# Antibody Fv variants against a DUF1902 domain-containing protein

The target is a DUF1902 domain-containing protein from Pseudomonadota.

Target sequence: MPTGKMIHVKAIWDDEANVWVAESDDIPGLITEASGWERLMEKLRVLIPELLEANGMLEEGTESEIPFHLLGERRETIHYRAA

Starting Fv, numbered sequentially along each chain: VH: QVQLVQSGAEVKKPGASVKVSCKAFGYTFTAHNIHWVRQAPGQGLEWVGWINPYNGKTNYAQKFQGRVTMTRDTSISTAYMELSRLRSDDTAVYYCARANSGIGMLTIWGQGTMVTVSS VL: DIQMTQSPSSVSASVGDRVTIACRASESIGNKLNWYQQRPGKAPQLLIYAASYVKSGVPSRFSGSGSGTDFTLTINSLQPEDFATYYCQQGNLKTSTFGGGTKLEIK

In silico complex, binder last:
Amino acid sequence: MPTGKMIHVKAIWDDEANVWVAESDDIPGLITEASGWERLMEKLRVLIPELLEANGMLEEGTESEIPFHLLGERRETIHYRAA
Amino acid sequence: QVQLVQSGAEVKKPGASVKVSCKAFGYTFTAHNIHWVRQAPGQGLEWVGWINPYNGKTNYAQKFQGRVTMTRDTSISTAYMELSRLRSDDTAVYYCARANSGIGMLTIWGQGTMVTVSS
Amino acid sequence: DIQMTQSPSSVSASVGDRVTIACRASESIGNKLNWYQQRPGKAPQLLIYAASYVKSGVPSRFSGSGSGTDFTLTINSLQPEDFATYYCQQGNLKTSTFGGGTKLEIK
Repeated sequence: MPTGKMIHVKAIWDDEANVWVAESDDIPGLITEASGWERLMEKLRVLIPELLEANGMLEEGTESEIPFHLLGERRETIHYRAA
Repeated sequence: QVQLVQSGAEVKKPGASVKVSCKAFGYTFTAHNIHWVRQAPGQGLEWVGWINPYNGKTNYAQKFQGRVTMTRDTSISTAYMELSRLRSDDTAVYYCARANSGIGMLTIWGQGTMVTVSS
Repeated sequence: DIQMTQSPSSVSASVGDRVTIACRASESIGNKLNWYQQRPGKAPQLLIYAASYVKSGVPSRFSGSGSGTDFTLTINSLQPEDFATYYCQQGNLKTSTFGGGTKLEIK
């Protein structure tokens, strides 16, 4: 992986399943889900390096910093009655 | 090294139950779903279901609904599959496999557990 | 459940041949399709994921293509170790389905 390349991950809230669904065009095969944002981050910290290795994008035997950007999108409706 | 080690072969009579274990080594057990896949002698691969070890959520192939239960024990990094009301056509090798992705990218497989159901 | 139809069920080929194996889904699955190789007596091994991405360590003679409902696995310049059974697999966040398999035999 070239130094300084940013990996973009997009997470969209699925109202029916009540989970964040995360995908990335920068990491072939990455798709995962979690009910909470912190749990999603924990999964991504494990899955991103593993999928980069499967793609042959990490140098064997070296330590790397892998910056990534996680952008979440969630639409909600507030049901409110004014007094 | 990442690996999955399964329990040993089982011989069962029709009507019994079997519980196969799958112990994970070398990775964060709760970060990956565990899938179960079986293969009858001379036949193709058949997906049984998956378990999310973090929260215990499962999803099963429709064919196995009501007969299969998948569980896990996170304290020993072990997944289980129990199949009940066994019949002779349940004779198969049962594999556990770790998914690297929600598309079922099964990169690590256990060695398989032969379950034989005979009268 | 999504059905996966794999063809042919078997193929005879010689070392050096180019072999193509097809897999069809009963509905569009985008690129959510993986290919596995299984040697006799062994667990399956992942070759191709997300339709066209070759797993690290897999020989370059293996390639995958397709999207939607129609997918192919191609083996260029067949080698003796390639005689095995090949499976396609679709998966989404809910379920997974394997194709019926294609046995590749020497002849």

All structures, and all verdicts on whether a swap strengthens, weakens or preserves binding, are computed rather than measured.

## VH H32R+S101L

What happens with H32R+S101L, in CDR-H1 and CDR-H3?

The mutant ranks worse than the starting baseline. VH His32 hydrogen-bonds to target Glu50, and VH Ser101 to the backbone of target Gly29. Leucine has no hydroxyl and arginine reaches further than histidine, so either could be at fault, but the mutant has no reliable pose to inspect.

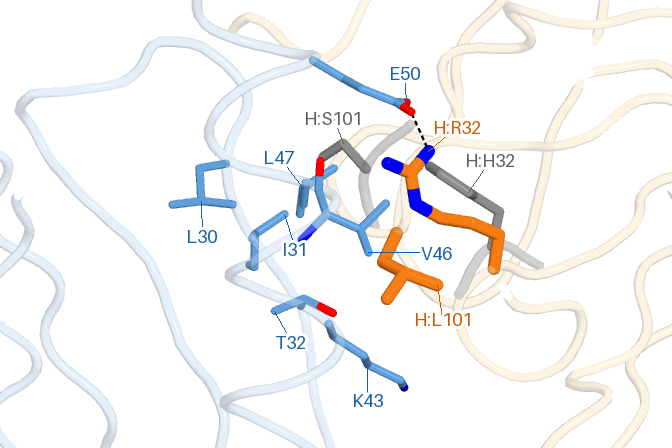
VH H32R+S101L, with old side chains in gray, new ones in orange, and target residues including Ile31, Leu47 and Glu50 in blue. Here and below, any dashes link polar atoms that lie close in one sampled model; some don't hold up in repeat predictions, and the text doesn't count them.

## VL V54Y

Does V54Y in CDR-L2 make a difference?

Predicted affinity is about the same, and the baseline stays. Valine and tyrosine both only graze target Ala54, so the ring seems to find little to grip. Nearby, VL Ser56 loses its packing against that alanine.

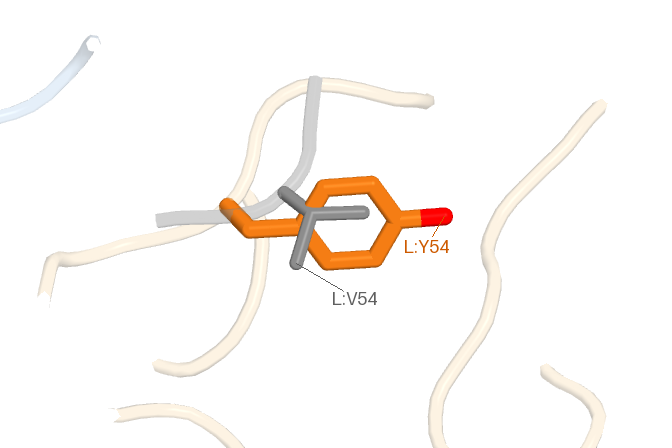
VL V54Y, with no target residue close enough to draw.

## VL Y53W

How does the larger ring of Y53W fare?

It underperforms in silico. VL Tyr53 in CDR-L2 rests against Pro28 in a target loop, a common pairing of rings. Tryptophan may be too bulky here, though its placement is too uncertain to tell.

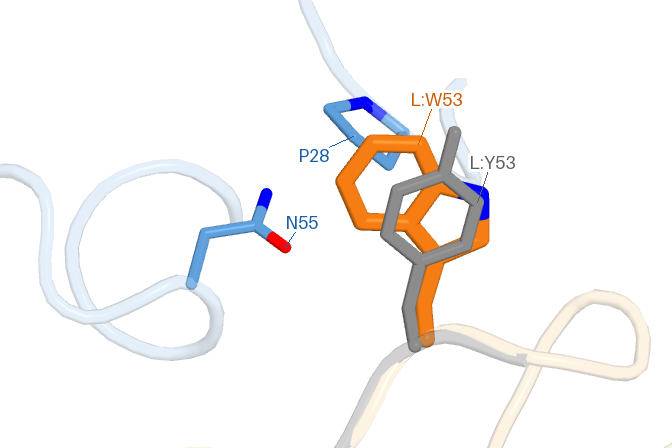
VL Y53W laid onto the baseline's pose, beside target Pro28 and Asn55.

## VH Y54E

What if Y54E puts an acid in CDR-H2?

Computed binding goes down. VH Tyr54 lies against Arg39 on a target helix. Glutamate could in principle pair with that arginine, but no dependable pose emerges, and the contacts leave the drop unexplained.

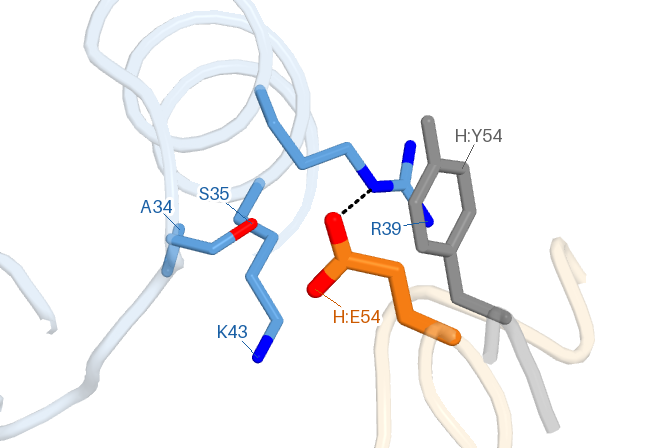
VH Y54E near target Ala34, Ser35, Arg39 and Lys43.

## VH Y54W+N100H

What comes of Y54W+N100H?

This is a poorer predicted binder. In the baseline, VH Tyr54 meets target Arg39, while VH Asn100 in CDR-H3 only skims target Leu47, Glu50 and Leu51. Both swaps add bulk, but with the complex uncertain and the changes made together, neither can be singled out.

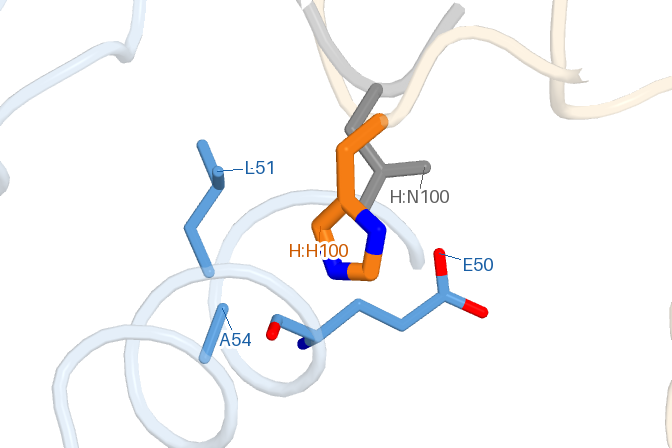
VH N100H beside target Glu50, Leu51 and Ala54.

## VL Y49M

How does the framework respond to Y49M?

Predicted affinity falls. VL Tyr49 covers target Pro28 and Gly29 and hydrogen-bonds to target Asn55. Methionine lacks both ring and hydroxyl, a plausible cause, although the mutant cannot be placed with confidence.

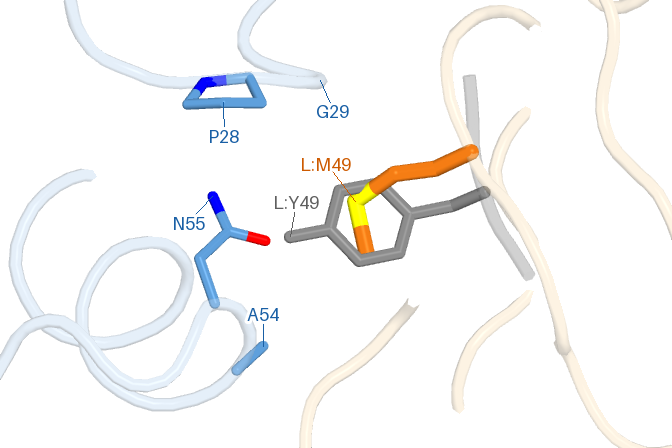
VL Y49M with target Pro28, Gly29, Ala54 and Asn55.

## VH S101T+G102Y

Where does S101T+G102Y in CDR-H3 rank?

It ranks worse. VH Ser101 hydrogen-bonds to the backbone of target Gly29, and VH Gly102 pairs backbone to backbone with Ile31 in a target strand. Such a close approach may leave little room for larger side chains, but there is no trustworthy mutant structure to confirm it.

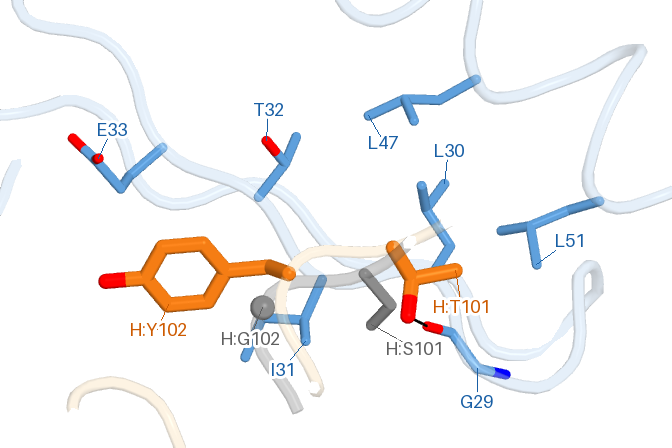
VH S101T+G102Y beside the target stretch from Gly29 to Glu33.

## VH Y54E + VL L93F

What does VH Y54E do when joined by VL L93F in CDR-L3?

Computed binding holds roughly level, so neither swap is kept. VH Glu54 forms a salt bridge with target Arg39 but sits near the like charge of target Glu42. VL Phe93 retains leucine's contacts with target Val21, Ile31 and Glu33, trading Thr32 for Asp14.

Among other shifts, VL Lys32 gains a salt bridge to target Glu23, and VH Thr30 loses its backbone hydrogen bond to target Arg39. Since Y54E alone ranks worse, L93F appears to compensate.

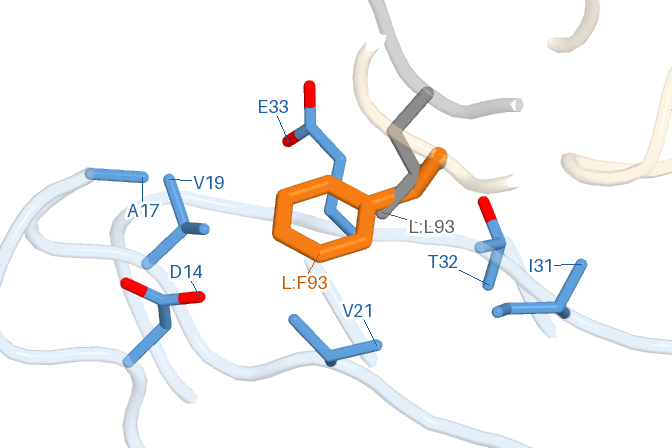
VL L93F among target Asp14, Val21, Ile31, Thr32 and Glu33.

## VH Y54M

And if Y54M supplies a flexible, nonpolar side chain?

The mutant underperforms in silico. Methionine may not reproduce the way VH Tyr54 leans on target Arg39, though the new contacts cannot be read reliably. Nonpolar character alone seems insufficient here.

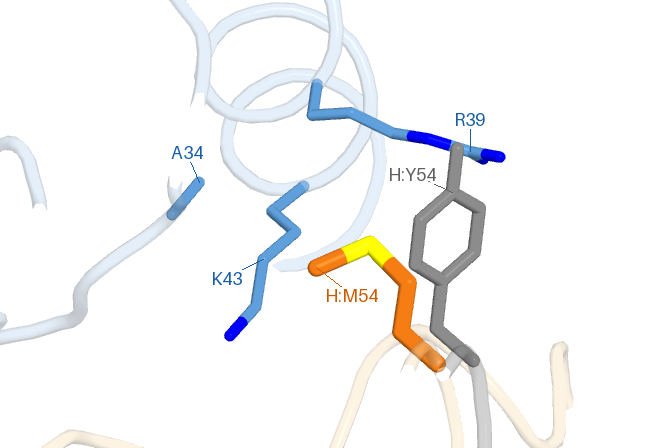
VH Y54M near target Ala34, Arg39 and Lys43.

## VH N100L

What is the effect of N100L in CDR-H3?

Predicted affinity rises sharply, and this mutant becomes the baseline. Where VH Asn100 only brushes the target helix, leucine settles against target Glu50 and Leu51. It is close to asparagine in size but nonpolar, which probably suits the target's leucine and the carbon stem of its glutamate.

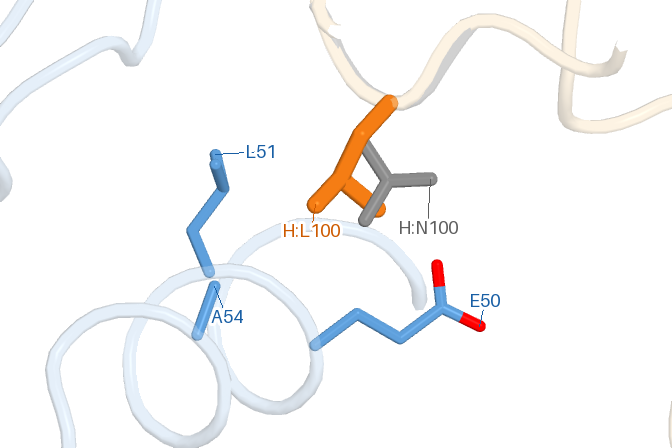
VH N100L with target Glu50, Leu51 and Ala54.

## VL K55L

How does K55L in CDR-L2 compare with that baseline?

It ranks better and is carried forward. VL Lys55 hardly reaches target Ala54, whereas leucine makes close contact with it. An alanine methyl offers nothing to a charge, so a hydrophobic neighbor is likely the better match.

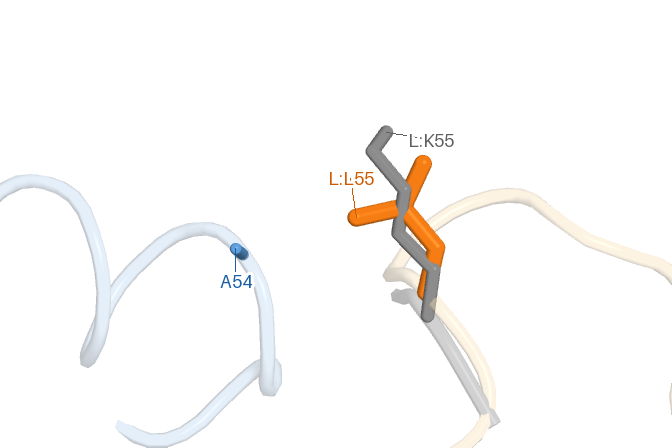
VL K55L beside target Ala54.

## VH K57E

Does reversing a CDR-H2 charge with K57E matter?

Computed binding goes down. VH Lys57 has no steady contact with the target, but glutamate there lies close to target Glu33. Repulsion between the acids is the likely cost, suggesting that charge matters even at the rim of the interface.

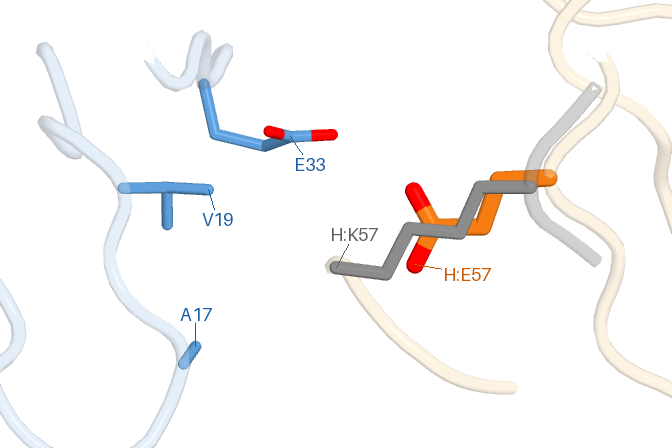
VH K57E near target Ala17, Val19 and Glu33.

## VH A31M+Y54D

What follows from A31M+Y54D, in CDR-H1 and CDR-H2?

The pair outperforms the baseline in silico, and both swaps are kept. VH Ala31 makes only glancing contact with the target helix, while methionine lies along its Arg39, Glu42, Lys43 and Val46. VH Asp54 replaces tyrosine's packing with a salt bridge to target Arg39.

VH Thr30 now hydrogen-bonds to that arginine through its side chain instead of its backbone, and VL Leu93 loses touch with target Thr32. Wider coverage of the helix and charge pairing could both help, but their shares cannot be separated.

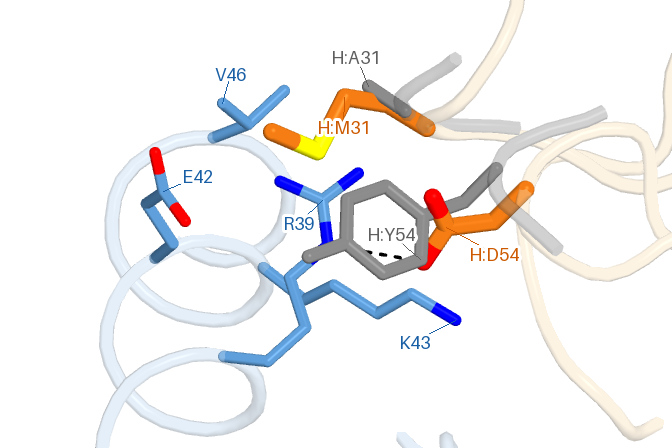
VH A31M+Y54D with target Arg39, Glu42, Lys43 and Val46.

## VH T30D+S101V

How does T30D+S101V turn out?

Predicted affinity falls steeply. VH Asp30 turns threonine's hydrogen bond with target Arg39 into a salt bridge. VH Val101 presses against target Leu30 and Leu47, but gives up the hydrogen bonds that the baseline's serine makes to the backbone of target Gly29 and Ile31.

Leaving those backbone groups without a partner may outweigh the new contacts. Another acid competing with VH Asp54 for the same arginine could also contribute.

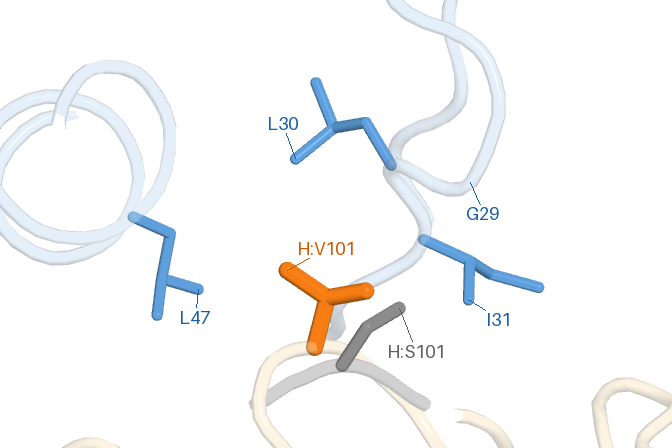
VH S101V among target Gly29, Leu30, Ile31 and Leu47.

## VH I103N+M105H

What if I103N+M105H makes CDR-H3 more polar?

The result is a poorer predicted binder. VH Ile103 sits against target Gly29 and Ile31, while asparagine scarcely meets Ile31. VH Met105 contacts target Leu51, while histidine contacts Gly29 instead. The lost hydrophobic packing probably outweighs gains elsewhere, such as a hydrogen bond from VH Asn52 to target Glu33.

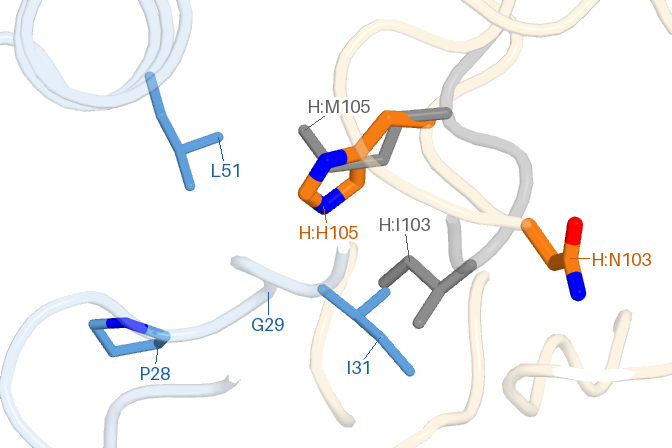
VH I103N+M105H with target Pro28, Gly29, Ile31 and Leu51.

## VH L100I + VL L93I

Can isoleucine stand in for leucine in VH L100I + VL L93I?

The mutant ranks worse. VH Ile100 holds on to target Leu51 but loses Glu50, and VL Ile93 exchanges target Val21 for Thr32. VL Ser56 also stops packing against target Ala54. Hydrophobicity hardly changes, so side-chain shape seems to matter at one or both sites.

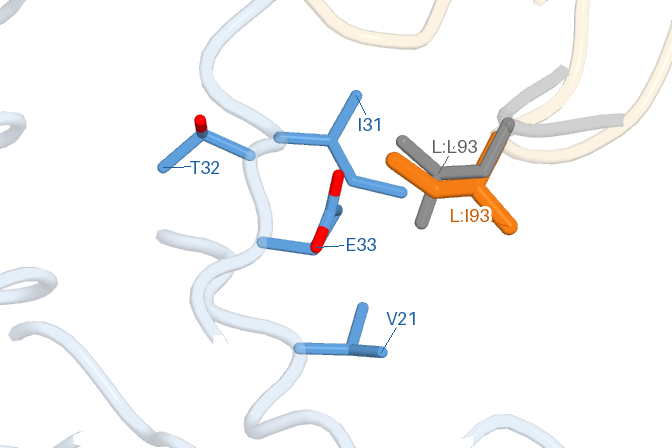
VL L93I beside target Val21, Ile31, Thr32 and Glu33.

## VH D54T

What happens when D54T removes a charge from CDR-H2?

Predicted affinity is essentially unchanged, and VH Asp54 stays. Threonine hydrogen-bonds to target Arg39 in place of the salt bridge, VH Thr30 returns to a backbone bond with that arginine, and VL Leu93 regains target Thr32. The negative charge appears dispensable in this baseline.

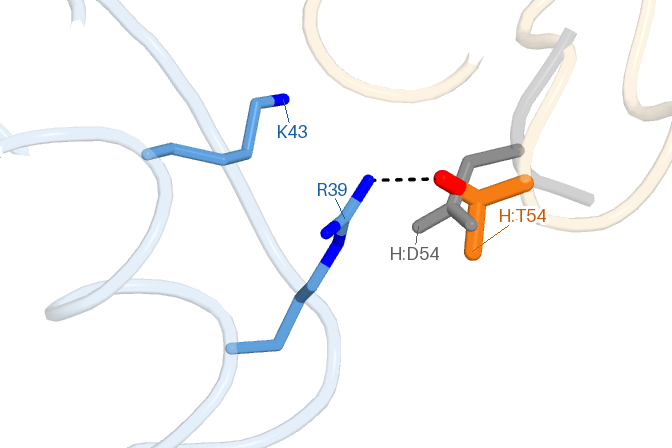
VH D54T near target Arg39 and Lys43.

## VL S56F

How does S56F in CDR-L2 perform?

It ranks about level with the baseline and is not kept. Serine and phenylalanine both touch target Ala54 and make the same backbone-to-backbone hydrogen bond with it. The ring also reaches target Gly56, with no evident benefit.

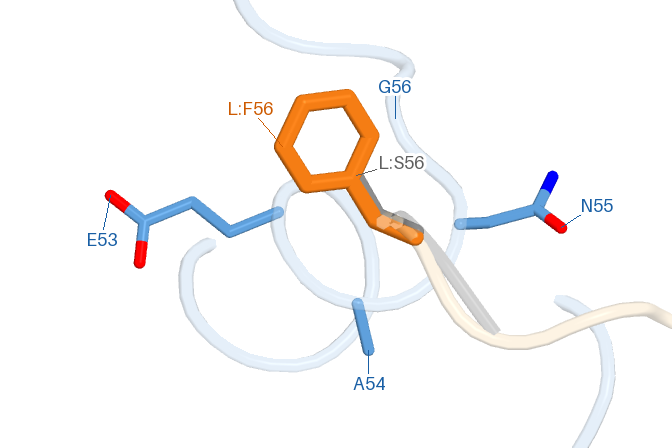
VL S56F with target Glu53, Ala54, Asn55 and Gly56.

## VH A31M+Y54D+N100L + VL K55L

Which design ranks highest overall?

The Fv carrying VH A31M+Y54D+N100L and VL K55L does. It is a far better predicted binder than the start, and its interface is modelled with moderate confidence.

Its sequence: VH: QVQLVQSGAEVKKPGASVKVSCKAFGYTFTMHNIHWVRQAPGQGLEWVGWINPDNGKTNYAQKFQGRVTMTRDTSISTAYMELSRLRSDDTAVYYCARALSGIGMLTIWGQGTMVTVSS VL: DIQMTQSPSSVSASVGDRVTIACRASESIGNKLNWYQQRPGKAPQLLIYAASYVLSGVPSRFSGSGSGTDFTLTINSLQPEDFATYYCQQGNLKTSTFGGGTKLEIK

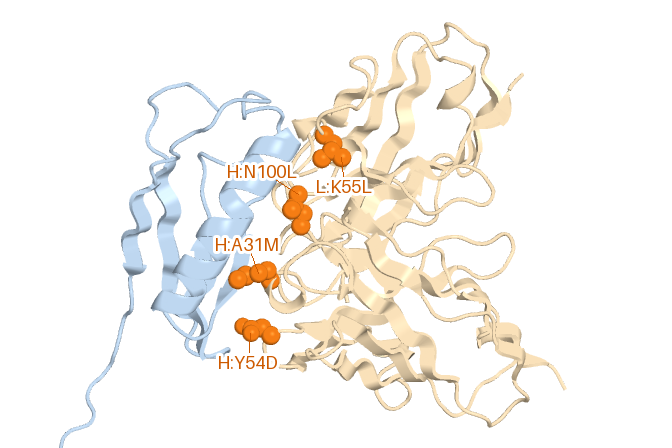
The whole final complex, with the target in pale blue, the Fv in pale orange and side chains that differ from the start as orange spheres.

What does this target want from a binder?

The predictions favor nonpolar side chains along the target's helical surface. The clearest cases are VH Leu100 against target Glu50 and Leu51, and VL Leu55 against target Ala54. VH Met31 is favored together with VH Asp54, and in that setting threonine serves about as well as aspartate opposite target Arg39.

Along the target's loop and strand, they favor keeping VH Ser101 and Gly102 for hydrogen bonds to the backbone, with hydrophobic VH Ile103 and VL Leu93 around target Ile31. VL Tyr49 and Tyr53 cover target Pro28, while VH His32, VH Met105 and the VL Ser56 backbone engage target Glu50, Leu51 and Ala54, respectively.

They disfavor an acid at VH 57, methionine at VL 49 and tryptophan at VL 53, and extra aromatic bulk at VL 54 or 56 brings no clear gain. On the less direct evidence of paired swaps, they also disfavor enlarging VH 101 and 102, making VH 103 and 105 polar, and replacing the leucines at VH 100 and VL 93 with isoleucine.